Engineer: Which surface of the target does the binder cover? The target is a DUF4254 domain-containing protein from Nocardia, and the binder is a 70-residue minibinder.
Target sequence: MIGDRLPSRELVLAACAGRVAVGHPLLAAARGLAELYGEQLPSSSHEMVCERTQLARRIDRWVTTKVPRPHGAAPMHSETVGMVVDRLARCFVTAHGSLTAAVTPWDRHCAWRCLAEISLAYADLSDELNTGNRRIPEFTGATAQFAF
Starting binder sequence: SSFDFDDESKDAIKFIEDLYKEFKSKNPSDSPKVKKASRLFKKLKKAKNPEEQRKAFRELFLYLLDNVSQ

Here is the predicted structure of the unmutated complex.
């Protein structure tokens, strides 16, 4: 069942870039998160934090309702999917922006390292969730912790 | 000073190489998309200074994202 699967890392990255149709709820939320991070608002502003929480919560609701239940013995993951996608979107905007902005070589290196790491984390998490081999925390509303 | 020329740049290069390899695995080897991605990858490898490298990196990155199979 294709409609009940987490999208590939590549599709999530493309959604963050605004370069793919975002019919899937996770892709739509990823695009929205990247658009928020691309705005000139501080990441700690109340409005920014509230909007990010709403988007991450949409991802987590979709996962809870559409992704097959994990095996009873499956190991627990420490973050929700919404939290991972929020961090991926932030790292995407920072890393992509670093290619055209006047940043130090160290800051550019760190930005791309962070994007690479979270992209792999998403790929691993999505594969495991799509096969029922990972449990996630059941955080409701409060689990989309803000990265200030 | 380039993120390509020291240990601090290894993860970014590995990242784009991984995306490029995944792209090739999902497309016919003789397709126009793979041929263009290959040219952009070679352009990145031949960049002579950090500015050319960043531009080539970004061009390849966005091309791969424009052409992800759905």
């Amino acid at each position: 069942m294709i409609g009940d699967r987490l999208p590939s890392r590549e599709l999530v990255l493309a959604a963050c870039a605004g370069r793919v149709a975002v019919g899937h709820p996770l892709l739509a939320a990823a695009r929205g998160l990247a658009e928020l991070y691309g705005e000139q608002l501080p990441s700690s502003s109340h409005e920014m934090v509230c909007e990010r929480t709403q988007l991450a919560r949409r991802i987590d609701r979709w996962v809870t309702t559409k992704v097959p239940r994990p095996h009873g013995a499956a190991p627990m993951h420490s973050e929700t999917v919404g939290m991972v996608v929020d961090r991926l979107a932030r790292c995407f905007v920072t890393a992509h922006g670093s290619l055209t902005a006047a940043v130090t070589p160290w800051d550019r290196h760190c930005a791309w390292r962070c994007l690479a790491e979270i992209s792999l984390a998403y790929a691993d998490l999505s594969d495991e969730l799509n096969t029922g081999n990972r449990r996630i925390p059941e955080f409701t509303g409060a689990t989309a912790q803000f990265a200030f | 000073s380039s993120f390509d020329f020291d240990d601090e740049s290894k993860d970014a290069i590995k990242f784009i190489e991984d995306l490029y390899k995944e792209f090739k695995s999902k497309n016919p080897s003789d397709s126009p998309k793979v041929k263009k991605a290959s040219r952009l990858f070679k352009k990145l490898k031949k960049a002579k200074n950090p500015e050319e490298q960043r531009k080539a990196f970004r061009e390849l990155f966005l091309y791969l994202l424009d052409n992800v199979s759905q």

Analyst: It covers a mostly helical face with a greasy, aromatic middle and charged edges. In the middle are the target's L13, F92, H96, L99, W112, L115 and A116. Around them lie the target's R9, E10, R19, R108 and R113. The binder meets this face with helix 1 and helix 3: its F15, F57 and F61 all touch the target's W112, while its D11, D18 and D66 pair with the target's R113, R9 and R19. None of this rests on binding measurements: the structures and every effect we discuss are computed.

Engineer: The starting sequence is the working design, then. The first step is L to T at position 62, on helix 3. Stronger binder, weaker binder, or no change?

Analyst: Weaker binder, by prediction, so the working design stays as it is. L62 rests against the target's R19, and T62 only grazes it. T is shorter and more polar, so it probably covers less of that arginine's side chain.

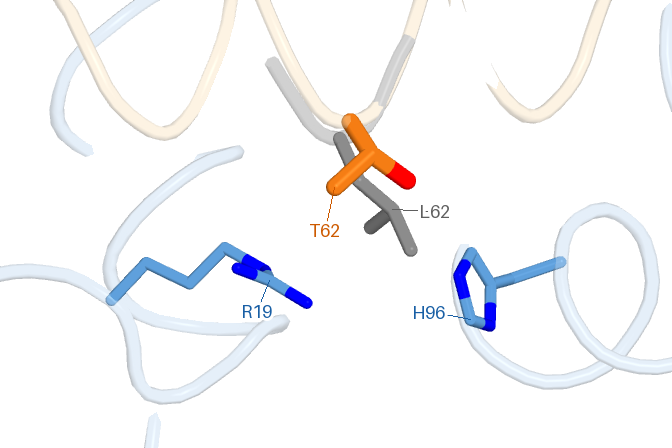
Close-up of L to T at position 62, with the old side chain in gray, the new one in orange and the target's R19 and H96 in blue. The close-ups each come from a single predicted structure, whose polar contacts are dashed; the text counts only contacts that most of the models share.

Engineer: The next step makes three swaps: D to N at position 11 on helix 1, and F to W at position 61 and D to P at position 66 on helix 3. Gain, loss, or no real change in binding?

Analyst: Loss, and the predicted drop is large; the swaps are dropped. D11 and D66 give up their salt bridges with the target's R113 and R19, and neither replacement holds a steady contact. W61 still reaches the target's W112 but leaves F92 and H96 for L13. The whole binder also shifts, and L19, L62 and V68 each lose a contact. Losing two charge pairs plausibly hurts, but the step can't say which swap matters most.

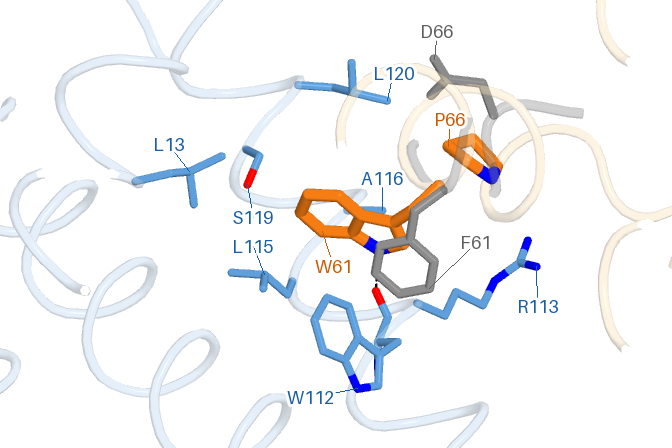
Close-up of F to W at position 61 and D to P at position 66, with the old binder laid onto the new pose, near the target's L13, W112, R113, L115 and A116.

Engineer: Now D to A at position 11 alone. Is that variant a stronger binder than the working design, or a weaker one?

Analyst: A stronger binder, as modelled, and A11 joins the working design. The salt bridge with the target's R113 goes, though A11 still touches that residue. D11 also sat near the target's E117, another negative charge, so removing that repulsion may outweigh the lost pairing.

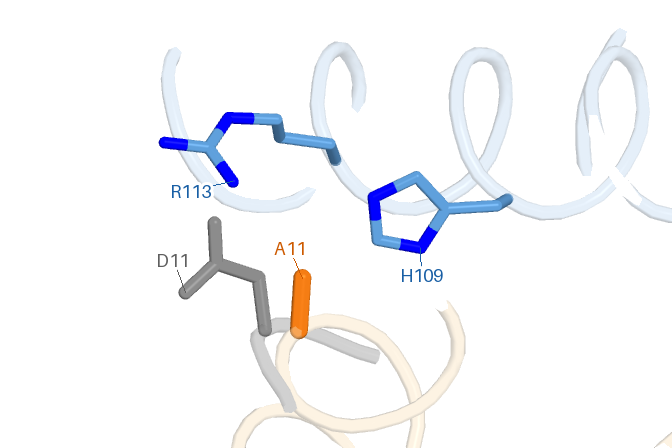
Close-up of D to A at position 11, with the target's H109 and R113.

Engineer: Next, L to K at position 19, in the middle of helix 1. Which bin: stronger, weaker, or no change?

Analyst: Weaker binder, by prediction; L19 stays. K19 forms a salt bridge with the target's E10, but it also brings a positive charge close to the target's R9, which may offset the benefit. Elsewhere, E8 loses its contacts with the target's W106 and H109, while A11, E22 and R54 each gain one. An extra salt bridge doesn't guarantee a better prediction.

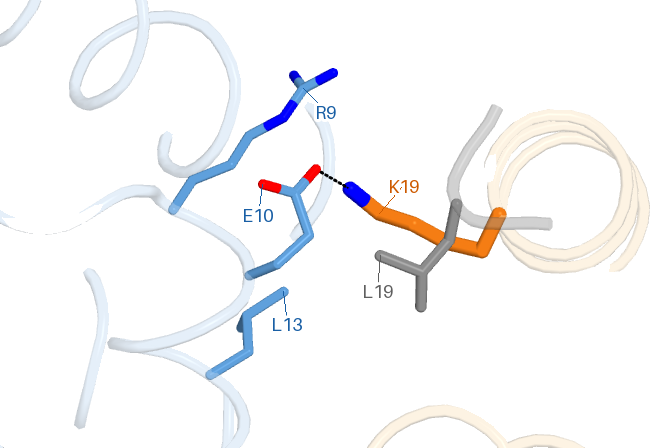
Close-up of L to K at position 19, with the target's R9, E10 and L13.

Engineer: Three swaps again: D to N at position 7 in the loop before helix 1, and R to S at position 58 and L to M at position 65, both on helix 3. Gain, loss, or no real change?

Analyst: Loss, with a large predicted drop, so none is kept. R58 hydrogen-bonds to the target's H96 and lies against L99 and T100; S58 barely reaches L99. M65 keeps the target's L13 and A14 and adds R19, and position 7 only brushes H109 either way. The short S is the likeliest culprit, though the swaps aren't separated.

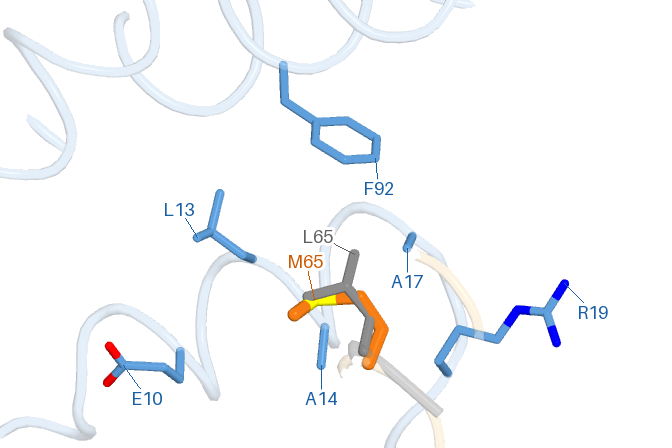
Close-up of L to M at position 65, with the target's E10, L13, A14, A17, R19 and F92.

Engineer: This step combines S to N at position 1, at the start of the chain, F to L at position 15 on helix 1, and R to K at position 54 on helix 3. A stronger binder than the working design, or a weaker one?

Analyst: A weaker one, according to the predictions, and the working design is unchanged. N1 picks up the target's P105. L15 touches the same three residues as F15, namely the target's W112, L115 and A116, and K54 keeps R54's place beside R108. K26 loses a salt bridge with the target's E10. L is smaller than F and has no ring, so it may fill this pocket less well, but that is unproven here.

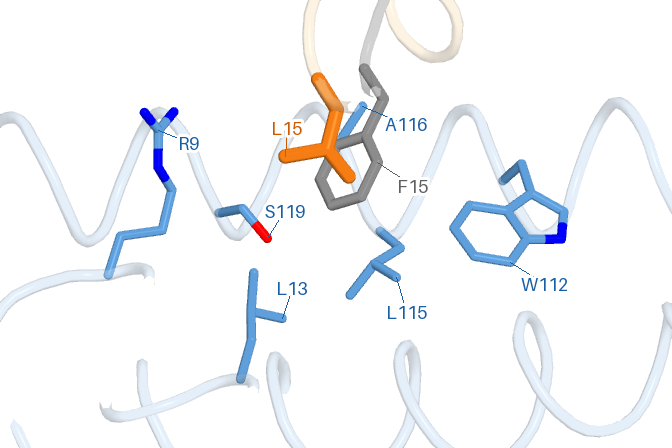
Close-up of F to L at position 15, with the target's R9, L13, W112, L115, A116 and S119.

Engineer: Now S to N at position 9 and S to K at position 69, both in loops, with F to L at position 57 on helix 3. Stronger, weaker, or no change?

Analyst: Stronger binder, by prediction, and all three swaps enter the working design. L57 keeps the target's L99 but lets go of W112. In return, I16 now lies on W112, A11 touches H109, and E22 pairs with R9. E8 gives up W106 and H109. Positions 9 and 69 make only glancing contacts. The smaller L57 may leave room for a better fit around W112, but the gain belongs to the trio.

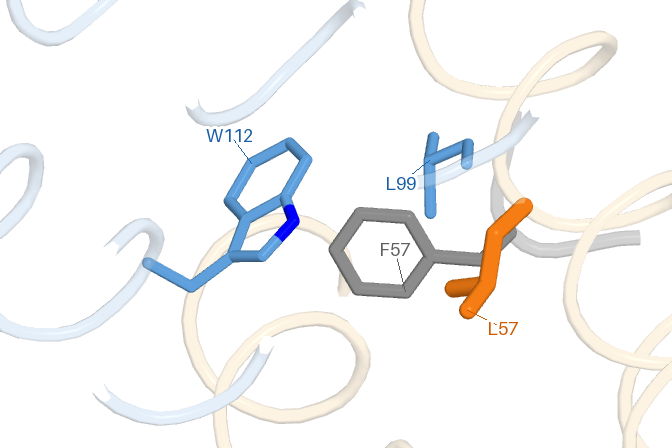
Close-up of F to L at position 57, with the target's L99 and W112.

Engineer: From that new working design, E to N at position 8, in the loop before helix 1. Gain, loss, or no real change?

Analyst: No real change is predicted, and E8 stays. In the current pose E8 touches the target's P105 and forms a salt bridge with R108. N8 keeps P105 but has no charge to pair with R108. Its neighbour N9 gains a hydrogen bond to R108, which may make up for that.

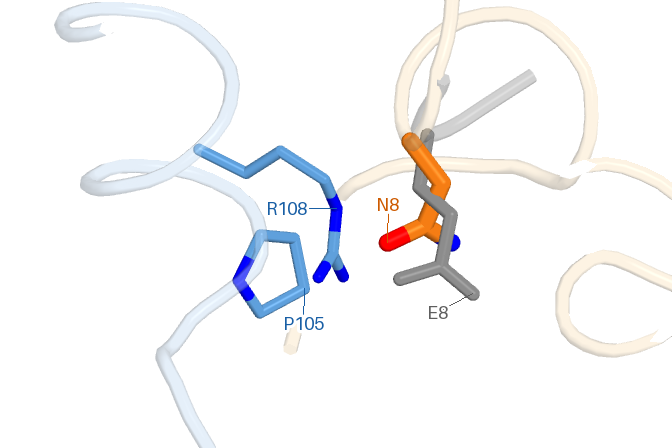
Close-up of E to N at position 8, with the target's P105 and R108.

Engineer: Next come N to T at position 9, F to L at position 15 and R to K at position 58 together. Stronger binder or weaker one?

Analyst: A weaker one, and by a large predicted margin; all three are dropped. F15 now touches the target's L13, W112, L115, A116 and S119, and L15 loses L13 and S119. K58 touches L99 and T100 but no longer hydrogen-bonds to H96. E22 and K26 also lose their salt bridges with R9 and E10. The smaller side chain at position 15 may again fill less space, but the blame is shared.

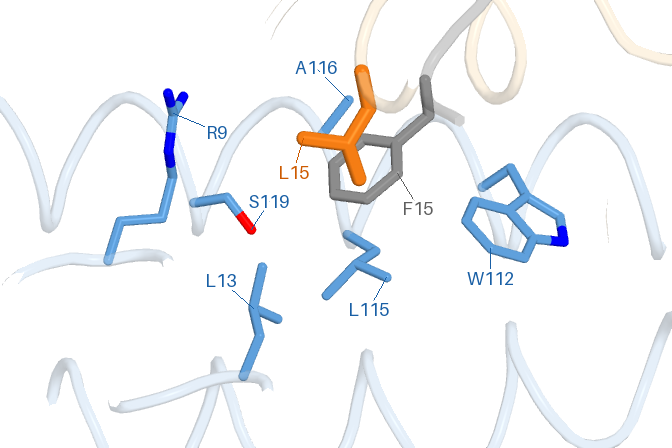
Close-up of F to L at position 15 in the current working design, with the target's R9, L13, W112, L115, A116 and S119.

Engineer: F to V at position 3, near the start of the chain. Which bin?

Analyst: No change, by prediction, and F3 stays. Neither side chain holds a steady contact with the target, so there is little at the interface to lose.

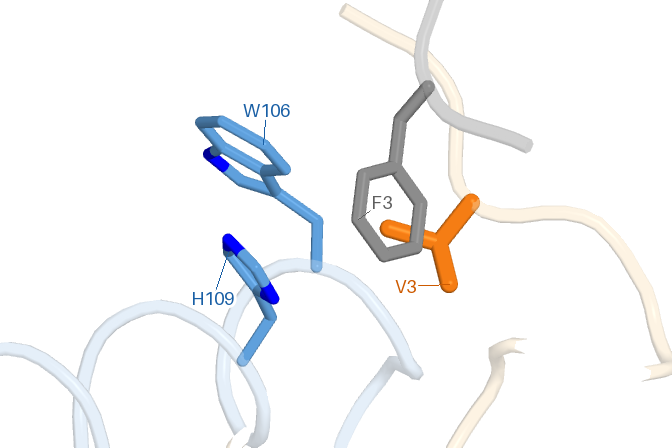
Close-up of F to V at position 3, with the target's W106 and H109.

Engineer: K to R at position 14 and E to G at position 22 on helix 1, plus R to K at position 58 on helix 3. Gain, loss, or no real change?

Analyst: No real change in predicted binding, so the working design stands. G22 gives up the salt bridge with the target's R9, but also the repulsion from E10, and D18 takes over the pairing with R9. K58 keeps the hydrogen bond to H96 this time. Position 14 touches nothing in either form.

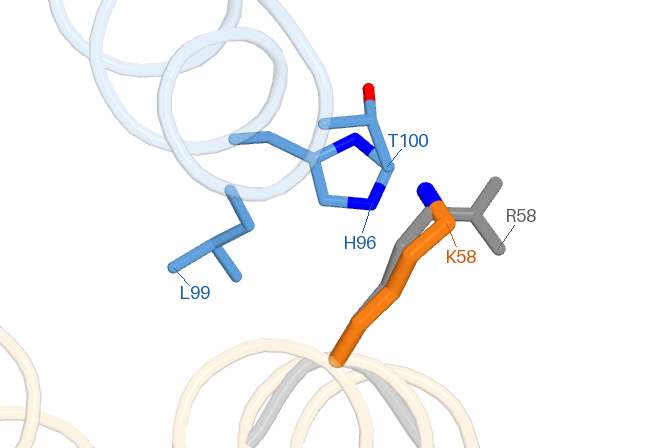
Close-up of R to K at position 58, with the target's H96, L99 and T100.

Engineer: A to L at position 11 and L to I at position 19, both on helix 1, with K to R at position 69 in the end loop. Is this a stronger binder or a weaker one?

Analyst: Neither; it is predicted to bind equivalently, and nothing is carried forward. L11 keeps the target's H109 and R113 but loses W112. I19 stays nonpolar and lightly touches R9, E10 and L13. E22 and K26 lose their salt bridges, while F3 and R58 gain contacts with P105 and T100. These changes may roughly cancel.

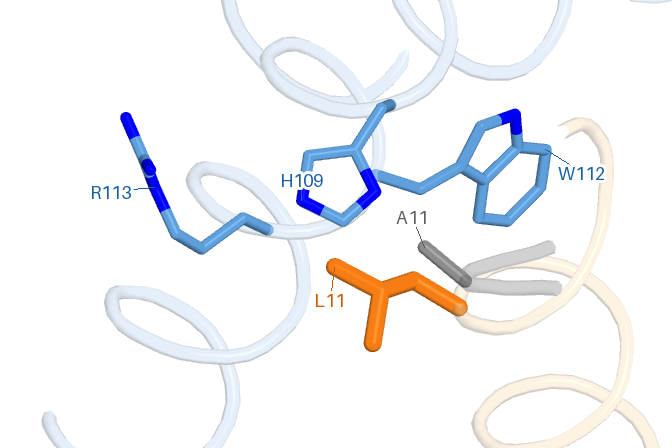
Close-up of A to L at position 11, with the target's H109, W112 and R113.

Engineer: I to R at position 16, on helix 1. Stronger, weaker, or no change?

Analyst: Weaker binder, with a large predicted drop; I16 stays. I16 lies on the target's W112, and R16 finds no steady contact at all. A11 also loses H109, and E22 loses R9. Trading a greasy side chain for a charged one probably wastes the aromatic surface there.

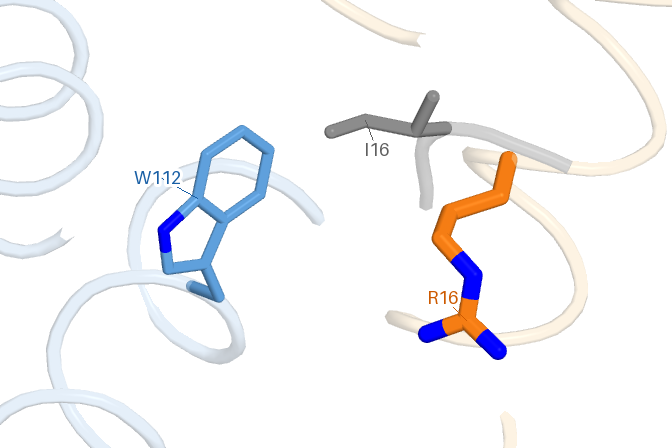
Close-up of I to R at position 16, with the target's W112.

Engineer: A to P at position 12 and I to V at position 16 on helix 1, with R to K at position 58. Gain, loss, or no real change?

Analyst: No real change is expected from the model, and the working design stays put. P12 and V16 both still touch the target's W112, and K58 keeps its hydrogen bond to H96. V is smaller than I but just as nonpolar, which fits the steady result.

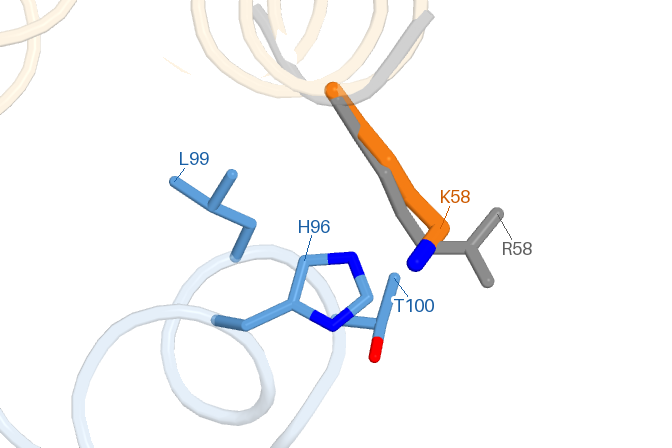
Close-up of R to K at position 58, alongside swaps at positions 12 and 16, with the target's H96, L99 and T100.

Engineer: E to D at position 8, A to W at position 12 and E to R at position 22. A stronger binder or a weaker one?

Analyst: A weaker one, and the predicted loss is large; the swaps are discarded. D8 leaves the target's P105 and R108 for H109. W12 still touches W112, but I16 no longer does. R22 puts a positive charge beside R9 where E22 made a salt bridge. That reversal and the bulk of W12 are both plausible causes, and the step can't separate them.

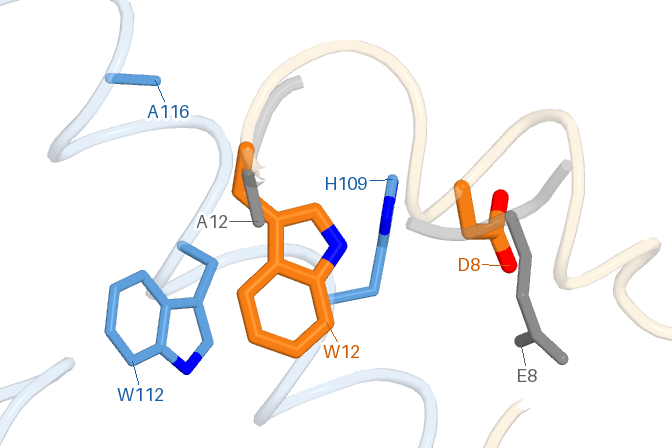
Close-up of E to D at position 8 and A to W at position 12, with the old binder laid onto the new pose, near the target's H109, W112 and A116.

Engineer: F to W at position 5, I to Y at position 16 and R to L at position 58. Which bin?

Analyst: Weaker binder, again by a large predicted margin, so the working design is kept. Y16 holds W112 and adds a hydrogen bond to the target's H96. L58, though, loses H96 entirely, as it has no polar group to bond with. L57 drops L99, and F61 drops W112. Position 5 touches nothing in either form. The new bond at position 16 evidently doesn't rescue the trio.

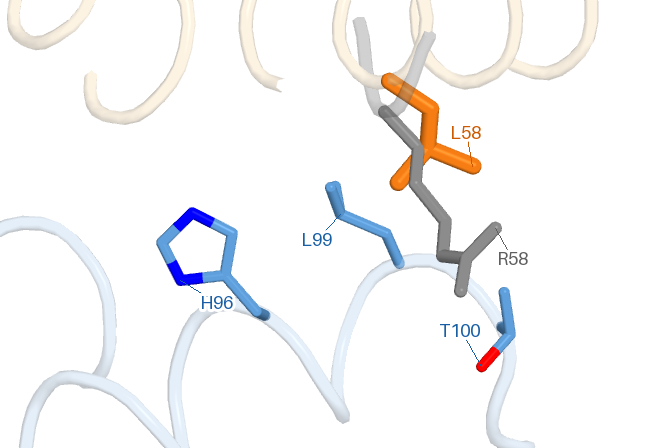
Close-up of R to L at position 58, with the target's H96, L99 and T100.

Engineer: So which design is best overall?

Analyst: The one with A11, N9, L57 and K69, predicted to bind far better than the start.
Final binder sequence: SSFDFDDENKAAIKFIEDLYKEFKSKNPSDSPKVKKASRLFKKLKKAKNPEEQRKALRELFLYLLDNVKQ

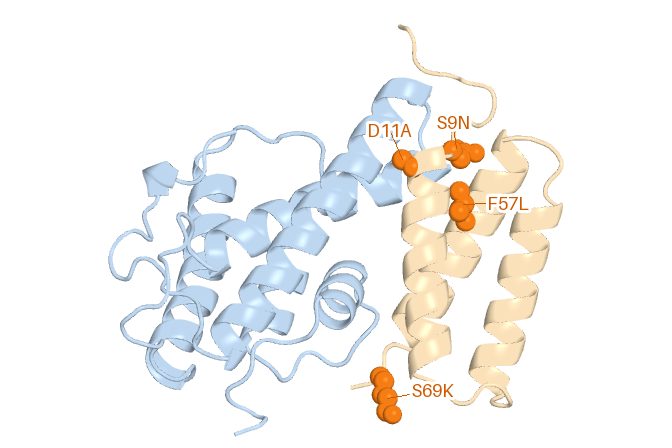
The whole final complex, with the target in pale blue, the binder in pale orange and the side chains that differ from the start as orange spheres.

Engineer: What does this target want from a binder?

Analyst: The predictions favor a nonpolar core on the target's W112. Position 16 should be greasy: I serves, V is tolerated in a combination, and R is the clearest thing to avoid. F15 and F61 fill the same region; every step that replaces either one loses, though always alongside other swaps. Position 57 does well with L, and position 11 with a small, uncharged A.

Position 58 wants a long, positively charged side chain that can reach the target's H96. K is tolerated twice when it keeps that hydrogen bond; S and L appear only in losing combinations. Position 19 favors a nonpolar residue over K, and position 62 favors L over T beside the target's R19. D66 pairs with that same arginine, but its value is never isolated.

The rim is more forgiving. N at position 8 and, in a combination, G at position 22 cost little, while R at position 22 is best avoided beside the target's R9. Overall, the predictions favor protecting the greasy center first, and adding charge only where it meets its opposite without crowding its like.